The target is a Halobacterial output domain-containing protein from Halorubrum.

Target sequence: MTDVDRVAVESSAERGREHRDTYDWTATSPSAGVVETVATATGRDPLALPQLYDSVETDALDSLVRASGCGLSVTFGFAGCEVTAESDGTVSVRPLGADDDAEP

Starting antibody Fv, with heavy (HC) and light (LC) chains each numbered sequentially: VH: EVQLQQSGPGLVKPSQTLSLTCAISGDSIGRNFATQNWIRQSPSRGLEWLGRTNKYSPEGNDYAVSVKSRITINPDTSKNQFSLQLNSVTPEDTAVYYCARSKYSYSYKNLTIYFDVWGQGTMVTVSS VL: QAVVTQPASVSGSPGQSITISCTGTSSDVGYGLVFSWYQQHPGKAPKLIIYEDSKRASGISYRFSGSKSGNTASLTISGLQAEDEANYYCSSGSSAGSFGGGTKVTVL

This is the structural model for those sequences.
Amino acid sequence: MTDVDRVAVESSAERGREHRDTYDWTATSPSAGVVETVATATGRDPLALPQLYDSVETDALDSLVRASGCGLSVTFGFAGCEVTAESDGTVSVRPLGADDDAEP
Amino acid sequence: EVQLQQSGPGLVKPSQTLSLTCAISGDSIGRNFATQNWIRQSPSRGLEWLGRTNKYSPEGNDYAVSVKSRITINPDTSKNQFSLQLNSVTPEDTAVYYCARSKYSYSYKNLTIYFDVWGQGTMVTVSS
Amino acid sequence: QAVVTQPASVSGSPGQSITISCTGTSSDVGYGLVFSWYQQHPGKAPKLIIYEDSKRASGISYRFSGSKSGNTASLTISGLQAEDEANYYCSSGSSAGSFGGGTKVTVL
Repeated sequence: MTDVDRVAVESSAERGREHRDTYDWTATSPSAGVVETVATATGRDPLALPQLYDSVETDALDSLVRASGCGLSVTFGFAGCEVTAESDGTVSVRPLGADDDAEP
Repeated sequence: EVQLQQSGPGLVKPSQTLSLTCAISGDSIGRNFATQNWIRQSPSRGLEWLGRTNKYSPEGNDYAVSVKSRITINPDTSKNQFSLQLNSVTPEDTAVYYCARSKYSYSYKNLTIYFDVWGQGTMVTVSS
Repeated sequence: QAVVTQPASVSGSPGQSITISCTGTSSDVGYGLVFSWYQQHPGKAPKLIIYEDSKRASGISYRFSGSKSGNTASLTISGLQAEDEANYYCSSGSSAGSFGGGTKVTVL
């Protein structure tokens, strides 16, 4: 009973729609974190993904996210996903075209 | 420090299965930015990439066309190891076999891959 | 997948500089090829020396330098020493990795 109830609660739409990872930007570039998180979220090999540079200026992304320290957040489309990279180390990935209105 | 340690027999008879194991220390199998590979080297073929596995898509292991029908690479996360099985070997499979970690790099606007850590190598002779 | 070509051998005297070229022929990489270099002594595994065209791997001597022009990468060994005698392989990392045939460096 208890395990089934907890699983049902944990299967809410948030877990099914958004994938999130955390990185240390002093050890990992924001561009690397983005590609890794999208690869994990989509189940695709990083080499099979579109080139990130076609979606965002990668050097600019890296510099901006690393240099801010001020709670900066950058959101863009990549590989069929909405991607958000944050100066605190968070990368969030959500499939584009998800019905956001159906998820209260 | 990441190290790869290989084990397995050095002599295999034709038509049998070659089996090798690579144990990883200093890292966890399937980590971000890294994949696990098998590469072999012979005088006639040089360095030849055979395949890889990773945590993103285990059913999507990528194998070289030349061995795709005979090769299996299996991760074992509980032992922090991964294996190579090559079926129906012939003398042309005689080579030094290496396991290797590859890493992704995001420089120069392109994703790129390079092999930063190698196992010690295992000489495998296929002979009757 | 990129095909990479390198000379079979290069030789030099101690203290001289030598250069090994590596040329890729694939055009399917949108922003150009990116190269890595490996050193292999007899009976040993390959060892990464240069990645991302010009970055030295950890612990690699400054005598090793890499560069690229177009789809041709170059590995330069300055101050050539006896221990530099080895096989050197280039690889283009645009897909599964493609290795050149190797260059034997002989120290005269």

Every structure and every effect on binding described here comes from computation, not experiment.

## Variant 1: HC K109R

HC K109, in CDR-H3, rests against target Y53. Carrying HC K109R, the modelled complex appears less stable than the starting design, which remains the current lead. The variant has no reliable docked position, so contacts cannot explain why a swap that preserves the charge does harm.

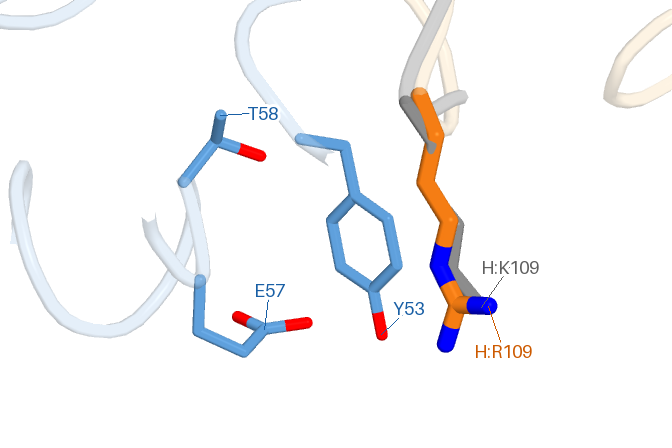
HC K109R beside target Y53, E57 and T58, with the old side chain gray, the new one orange and target residues blue. In every panel, a dashed line is a polar contact in that particular model; a bond that most other predictions lack is treated as absent in the text.

## Variant 2: HC F33Y

HC F33, in CDR-H1, lies against target Y23, T28 and E36. The HC F33Y variant's predicted grip is looser than before, and the swap is dropped. No trustworthy binding arrangement emerges, so poor accommodation of the added hydroxyl is only a guess.

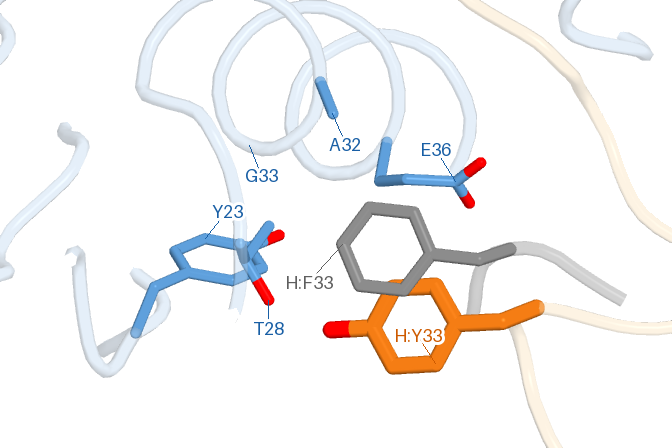
HC F33Y among target Y23, T28, A32 and E36.

## Variant 3: HC Y104W

HC Y104, in CDR-H3, hydrogen-bonds to target D45 and touches P46 and L47. The computed interaction between the target and the HC Y104W variant benefits, making this the current lead.

Tryptophan gives up target D45 and L47 but covers A32, V35, E36 and P46, with a hydrogen bond to E36. HC K55 also gains a salt bridge to target E36. The larger ring probably helps by burying more of the target's helix.

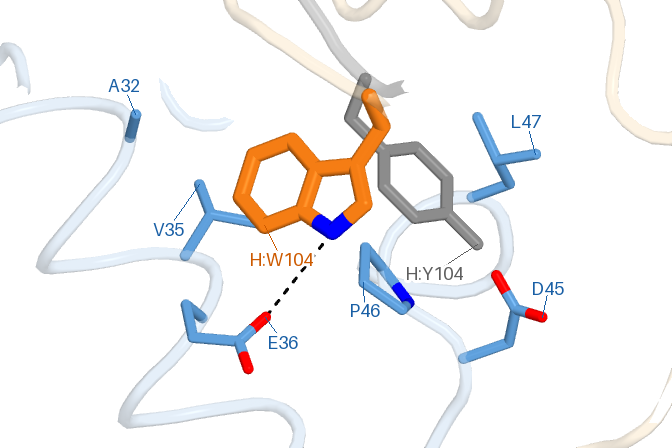
HC Y104W with target A32, V35, E36, D45, P46 and L47.

## Variant 4: HC T35Y

HC T35, in CDR-H1, makes no lasting contact with the target. Carrying HC T35Y, the modelled complex appears far more stable than the current lead, and the swap is kept.

Tyrosine hydrogen-bonds to target D45 and presses against D45 and L47. Its length likely fills space that threonine cannot reach, giving the carboxylate a donor and the leucine a nonpolar neighbor. The gain comes even though HC R52 loses its salt bridge to target D45 and HC Y56 leaves target T40 and G43.

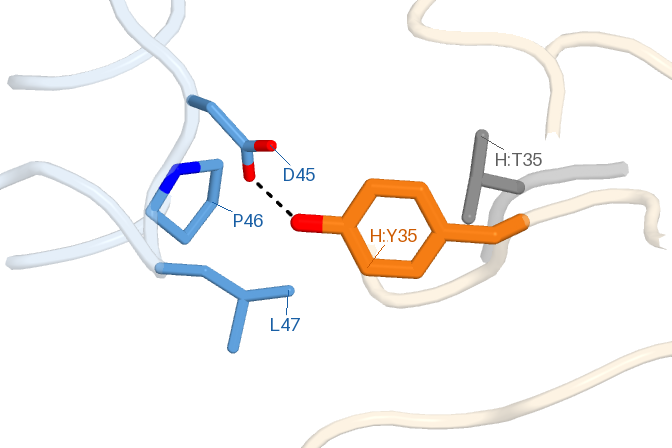
HC T35Y next to target D45, P46 and L47.

## Variant 5: HC K109R

HC K109 still meets target Y53 in the current lead. This time the HC K109R variant's predicted grip is no tighter or looser than before, and lysine stays. Arginine keeps the contact and adds a hydrogen bond to target Y53. The contrast with variant 1 suggests that this swap's effect depends on the surrounding interface.

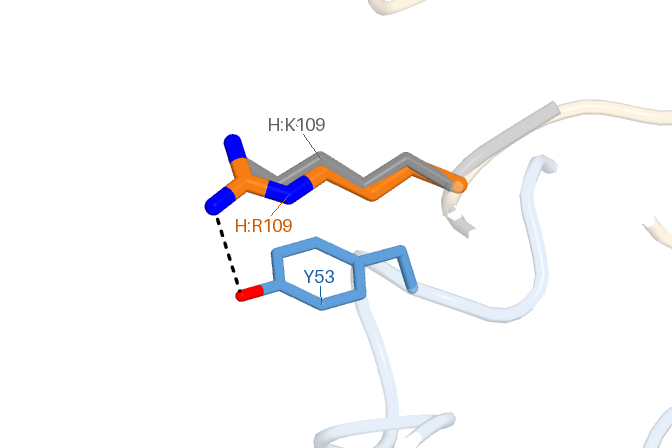
HC K109R beside target Y53.

## Variant 6: HC L111V

HC L111, in CDR-H3, sits on target P46 and L47. The computed interaction with the HC L111V variant is essentially unaffected, so leucine remains.

Valine holds both contacts and adds target V35. HC R52 regains its bridge to target D45, while HC Y56 loses that residue and HC Y106 loses a hydrogen bond to the target Y53 backbone. These shifts may cancel out.

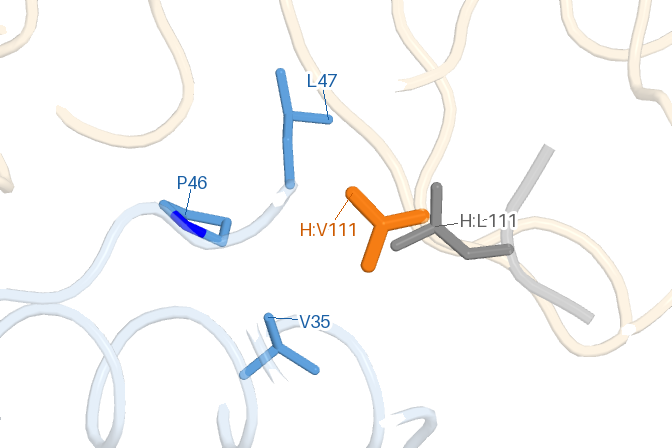
HC L111V with target V35, P46 and L47.

## Variant 7: LC S95G

LC S95, in CDR-L3, only grazes target L47. Carrying LC S95G, the modelled complex appears about as stable as the current lead, which stands. Glycine has no persistent contact, and LC Y31 slips off target Q51, suggesting that neither lost contact contributes much.

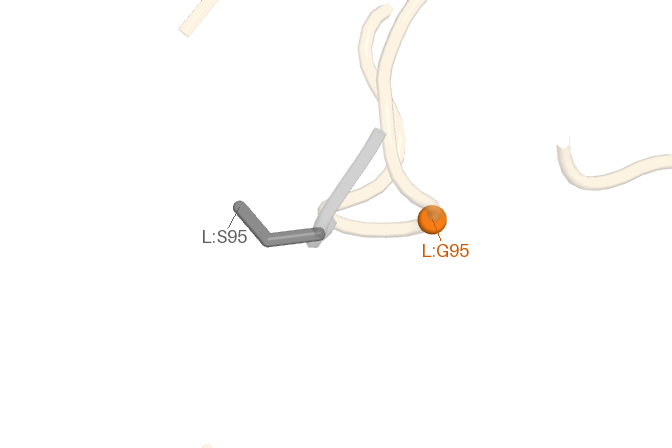
LC S95G, with the old binder laid onto the new pose and no target residue close enough to draw.

## Variant 8: HC G60N

HC G60, in CDR-H2, has no regular partner on the target. The HC G60N variant's predicted grip is much as before, and the swap is set aside. Asparagine finds no partner either, which probably explains the indifference.

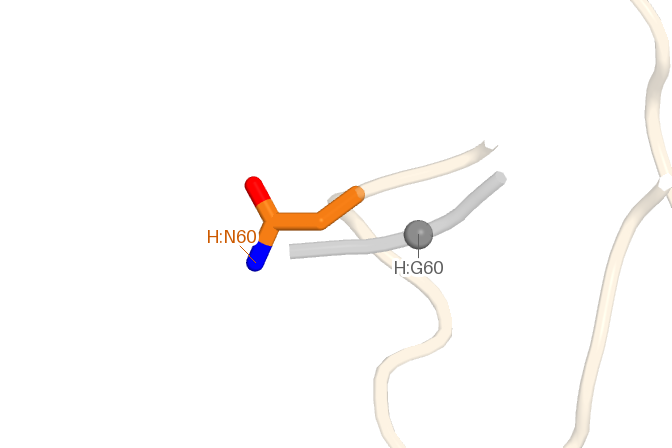
HC G60N, with no target residue near enough to show.

## Variant 9: HC Y35W + HC Y56R + LC Y31H

HC Y35 hydrogen-bonds to target D45 and touches L47. HC Y56, in CDR-H2, hydrogen-bonds to target E36 and meets A39, D45 and P46. LC Y31, in CDR-L1, lies on target Q51 and Y53 and hydrogen-bonds to D54. With all three swapped, the computed interaction suffers badly, and the current lead holds.

The variant cannot be placed with confidence. Removing tyrosines that combine ring packing with hydrogen bonding is a plausible cause, but this result cannot assign blame to any one swap.

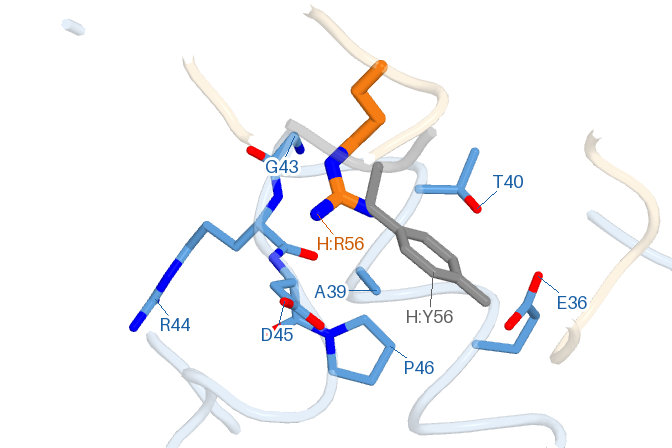
HC Y56R, with the variant laid onto the earlier design's pose, near target E36, A39, T40, D45 and P46.

## Variant 10: HC N32S

HC N32, in CDR-H1, leans on target E36. Carrying HC N32S, the modelled complex appears as stable as the current lead, so asparagine stays. Serine replaces the packing with a hydrogen bond to the same glutamate, apparently an even trade between small polar residues.

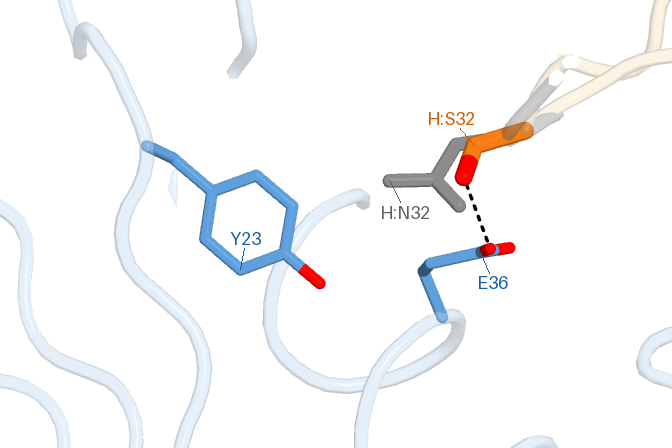
HC N32S beside target Y23 and E36.

## Variant 11: HC N32S + HC K109R + HC N110Q

HC N32 touches target E36 and HC K109 touches target Y53, while HC N110 has no consistent contact. The combined variant's predicted grip is neither tighter nor looser, and none of the swaps is adopted.

Serine and arginine keep the old packing and add hydrogen bonds to the same partners. Arginine also forms a salt bridge with target D59, glutamine brushes target Q51, and HC R52 reaches target L47. However, the HC Y108 backbone loses its hydrogen bond to target T58. The new polar contacts may only just repay that loss and the cost of shedding water.

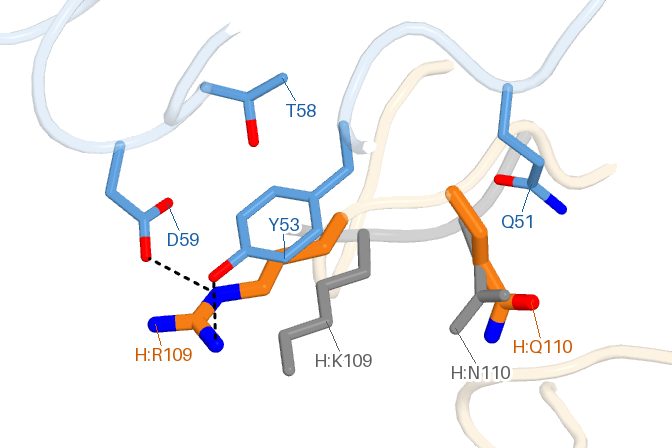
HC K109R + HC N110Q with target Q51, Y53, T58 and D59.

## Variant 12: HC N54K

HC N54, in CDR-H2, sits against target D45 and hydrogen-bonds to it. The computed interaction with the HC N54K variant suffers greatly, and the swap is rejected.

Lysine still touches target D45 but forms neither a hydrogen bond nor a salt bridge. HC F33 also loses target Y23, T28 and A32. The longer side chain probably fits poorly and displaces the neighboring loop, despite its complementary charge.

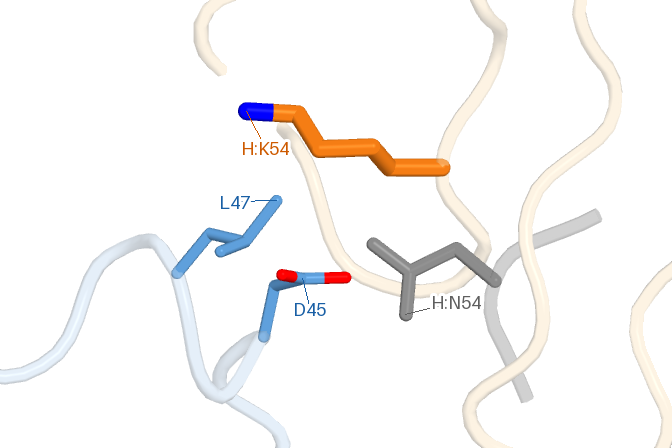
HC N54K next to target D45 and L47.

## Variant 13: HC Y56R

HC Y56 spans target E36, A39, D45 and P46, hydrogen-bonding to E36. Carrying HC Y56R alone, the modelled complex appears far less stable than the current lead, so tyrosine stays.

Arginine forms a salt bridge with target E36, hydrogen-bonds to T40 and retains P46, but loses A39 and D45. Elsewhere, HC K109 gains a bridge to target E57 and HC Y108 loses its backbone bond to target T58. The new charge pairs seem a poor substitute for the ring's broad packing.

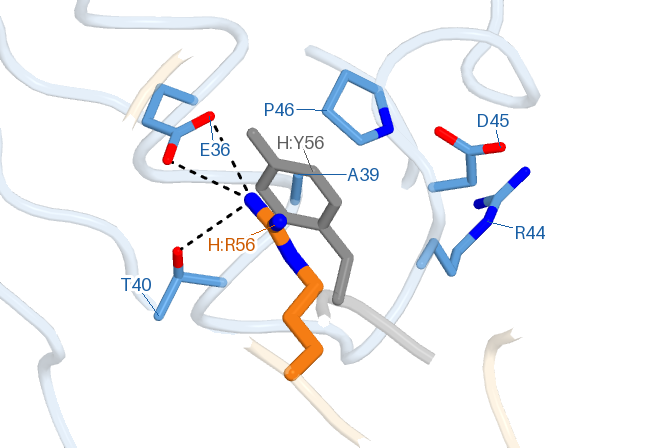
HC Y56R among target E36, A39, T40, D45 and P46.

## Variant 14: HC Q36W

HC Q36, in CDR-H1, does not steadily engage the target. The HC Q36W variant's predicted grip is about the same as before, and glutamine remains. Tryptophan makes no lasting contact either, perhaps because this position, unlike HC 35, points away from the interface.

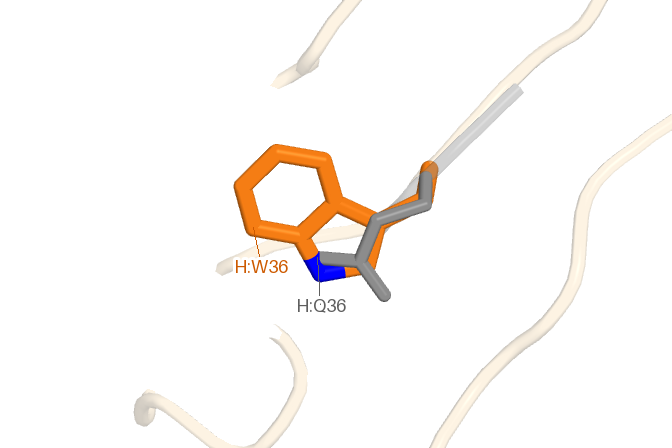
HC Q36W, with no target residue within drawing range.

## Variant 15: HC K109R + HC L111V + LC D53N

HC K109 meets target Y53, HC L111 covers target P46 and L47, and LC D53, in CDR-L2, has no stable contact. The computed interaction with this variant benefits, and all three swaps enter the current lead.

The old packing survives, with arginine adding a hydrogen bond to target Y53 and valine reaching target V35. HC Y106 and HC Y108 lose their hydrogen bonds to target Y53 and T58, respectively. Each HC swap is neutral alone on this background, and LC D53N is untested alone. Removing a negative charge may suit this acidic target, but the contacts do not explain the gain, and credit belongs to the combination.

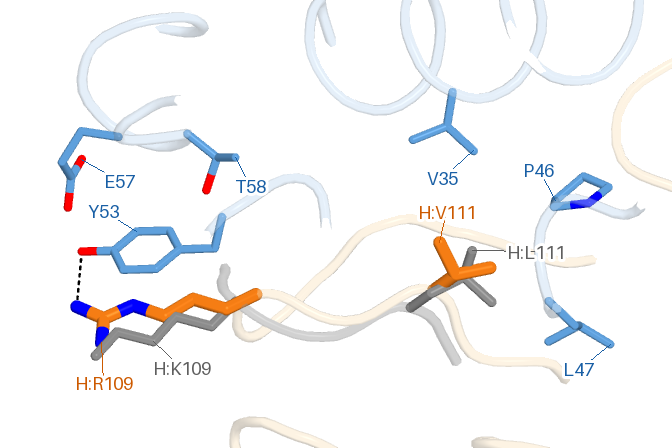
HC K109R + HC L111V with target V35, P46, L47 and Y53.

## Variant 16: HC Y106A

HC Y106, in CDR-H3, nestles among target S31, A32, L52 and T58. Carrying HC Y106A, the modelled complex appears much less stable than the current lead, and the swap is discarded.

Alanine reaches only target S31. LC Y31 also loses target Y53, although LC S95 gains target L47. A methyl group likely leaves empty much of the space the ring fills.

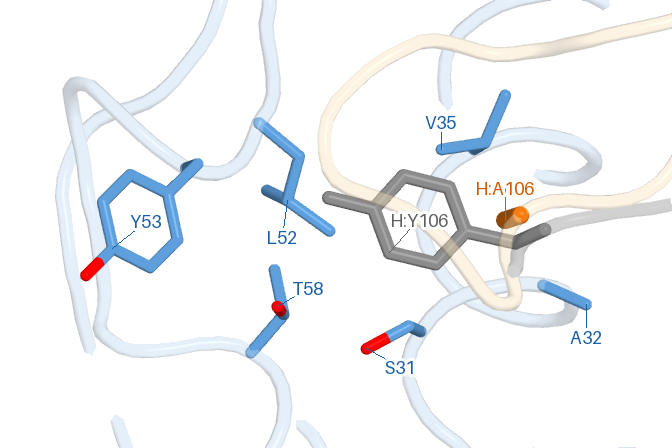
HC Y106A among target S31, A32, L52 and T58.

## Variant 17: HC W104F + HC Y106L + LC Y31H

HC W104 covers target A32, V35, E36 and P46; HC Y106 meets target S31, A32, L52 and T58; and LC Y31 engages target Q51, Y53 and D54. This variant's predicted grip is far looser than before, so the current lead stands. No dependable docked structure results. Shrinking these aromatic residues together probably removes too much packing, though their separate shares are unknown.

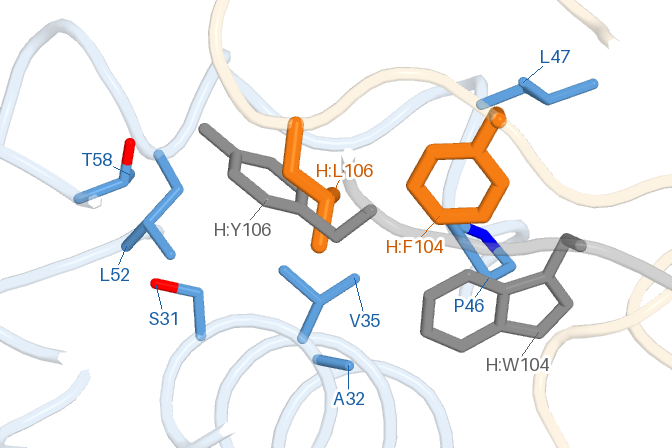
HC W104F + HC Y106L with target S31, A32, V35, P46, L52 and T58.

## Variant 18: LC F35V

LC F35, in CDR-L1, has no sustained target contact. The computed interaction with the LC F35V variant is effectively unchanged, and phenylalanine stays. Valine also lacks a target partner. HC R52 recovers its bridge to target D45 while HC Y35 loses target L47, possibly offsetting changes.

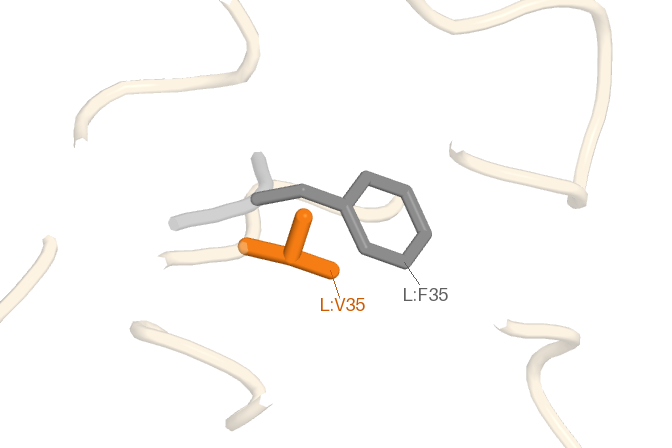
LC F35V, with no target residue close enough to appear.

## The final design and what the predictions favor

The best design is variant 15, which carries HC T35Y + HC Y104W + HC K109R + HC L111V + LC D53N. It is predicted to bind far better than the start, with a confidently modelled interface.

Final sequence: VH: EVQLQQSGPGLVKPSQTLSLTCAISGDSIGRNFAYQNWIRQSPSRGLEWLGRTNKYSPEGNDYAVSVKSRITINPDTSKNQFSLQLNSVTPEDTAVYYCARSKWSYSYRNVTIYFDVWGQGTMVTVSS VL: QAVVTQPASVSGSPGQSITISCTGTSSDVGYGLVFSWYQQHPGKAPKLIIYENSKRASGISYRFSGSKSGNTASLTISGLQAEDEANYYCSSGSSAGSFGGGTKVTVL

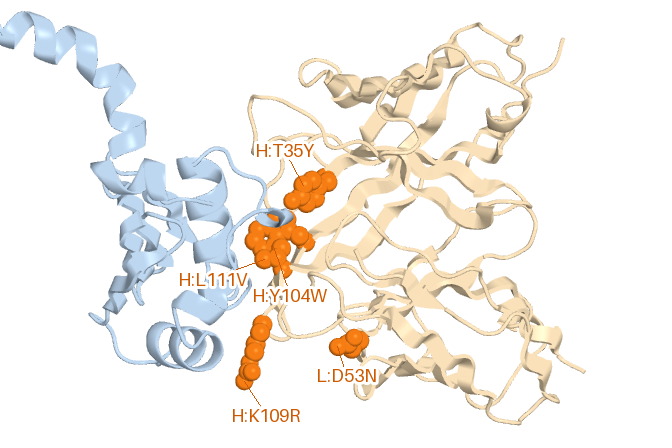
The whole final complex, with the target pale blue, the binder pale orange and side chains that differ from the start as orange spheres.

The predictions favor broad aromatic coverage of the target helix around A32, V35 and E36 and of the nearby D45 to L47 stretch. Tyrosine at HC 35 and tryptophan at HC 104 bring the clearest individual gains, while HC F33, Y56 and Y106 are worth preserving. Target D45 appears best served by well-placed neutral hydrogen-bond donors, HC Y35 and HC N54, and its salt bridge to HC R52 seems dispensable.

Aliphatic side chains at HC 111 and 113 cover the target's nonpolar P46 and L47 patch. HC R109 and LC Y31 meet target Y53, though the importance of LC Y31 is never isolated. HC R109, HC V111 and LC N53 are favored as a set.

The swaps to avoid are lysine at HC 54, arginine at HC 56, alanine at HC 106, tyrosine at HC 33, and replacement of several contacting aromatics at once. Single swaps that stay out of contact change little, and extra salt bridges do not reliably improve predicted binding, especially when they cost ring packing.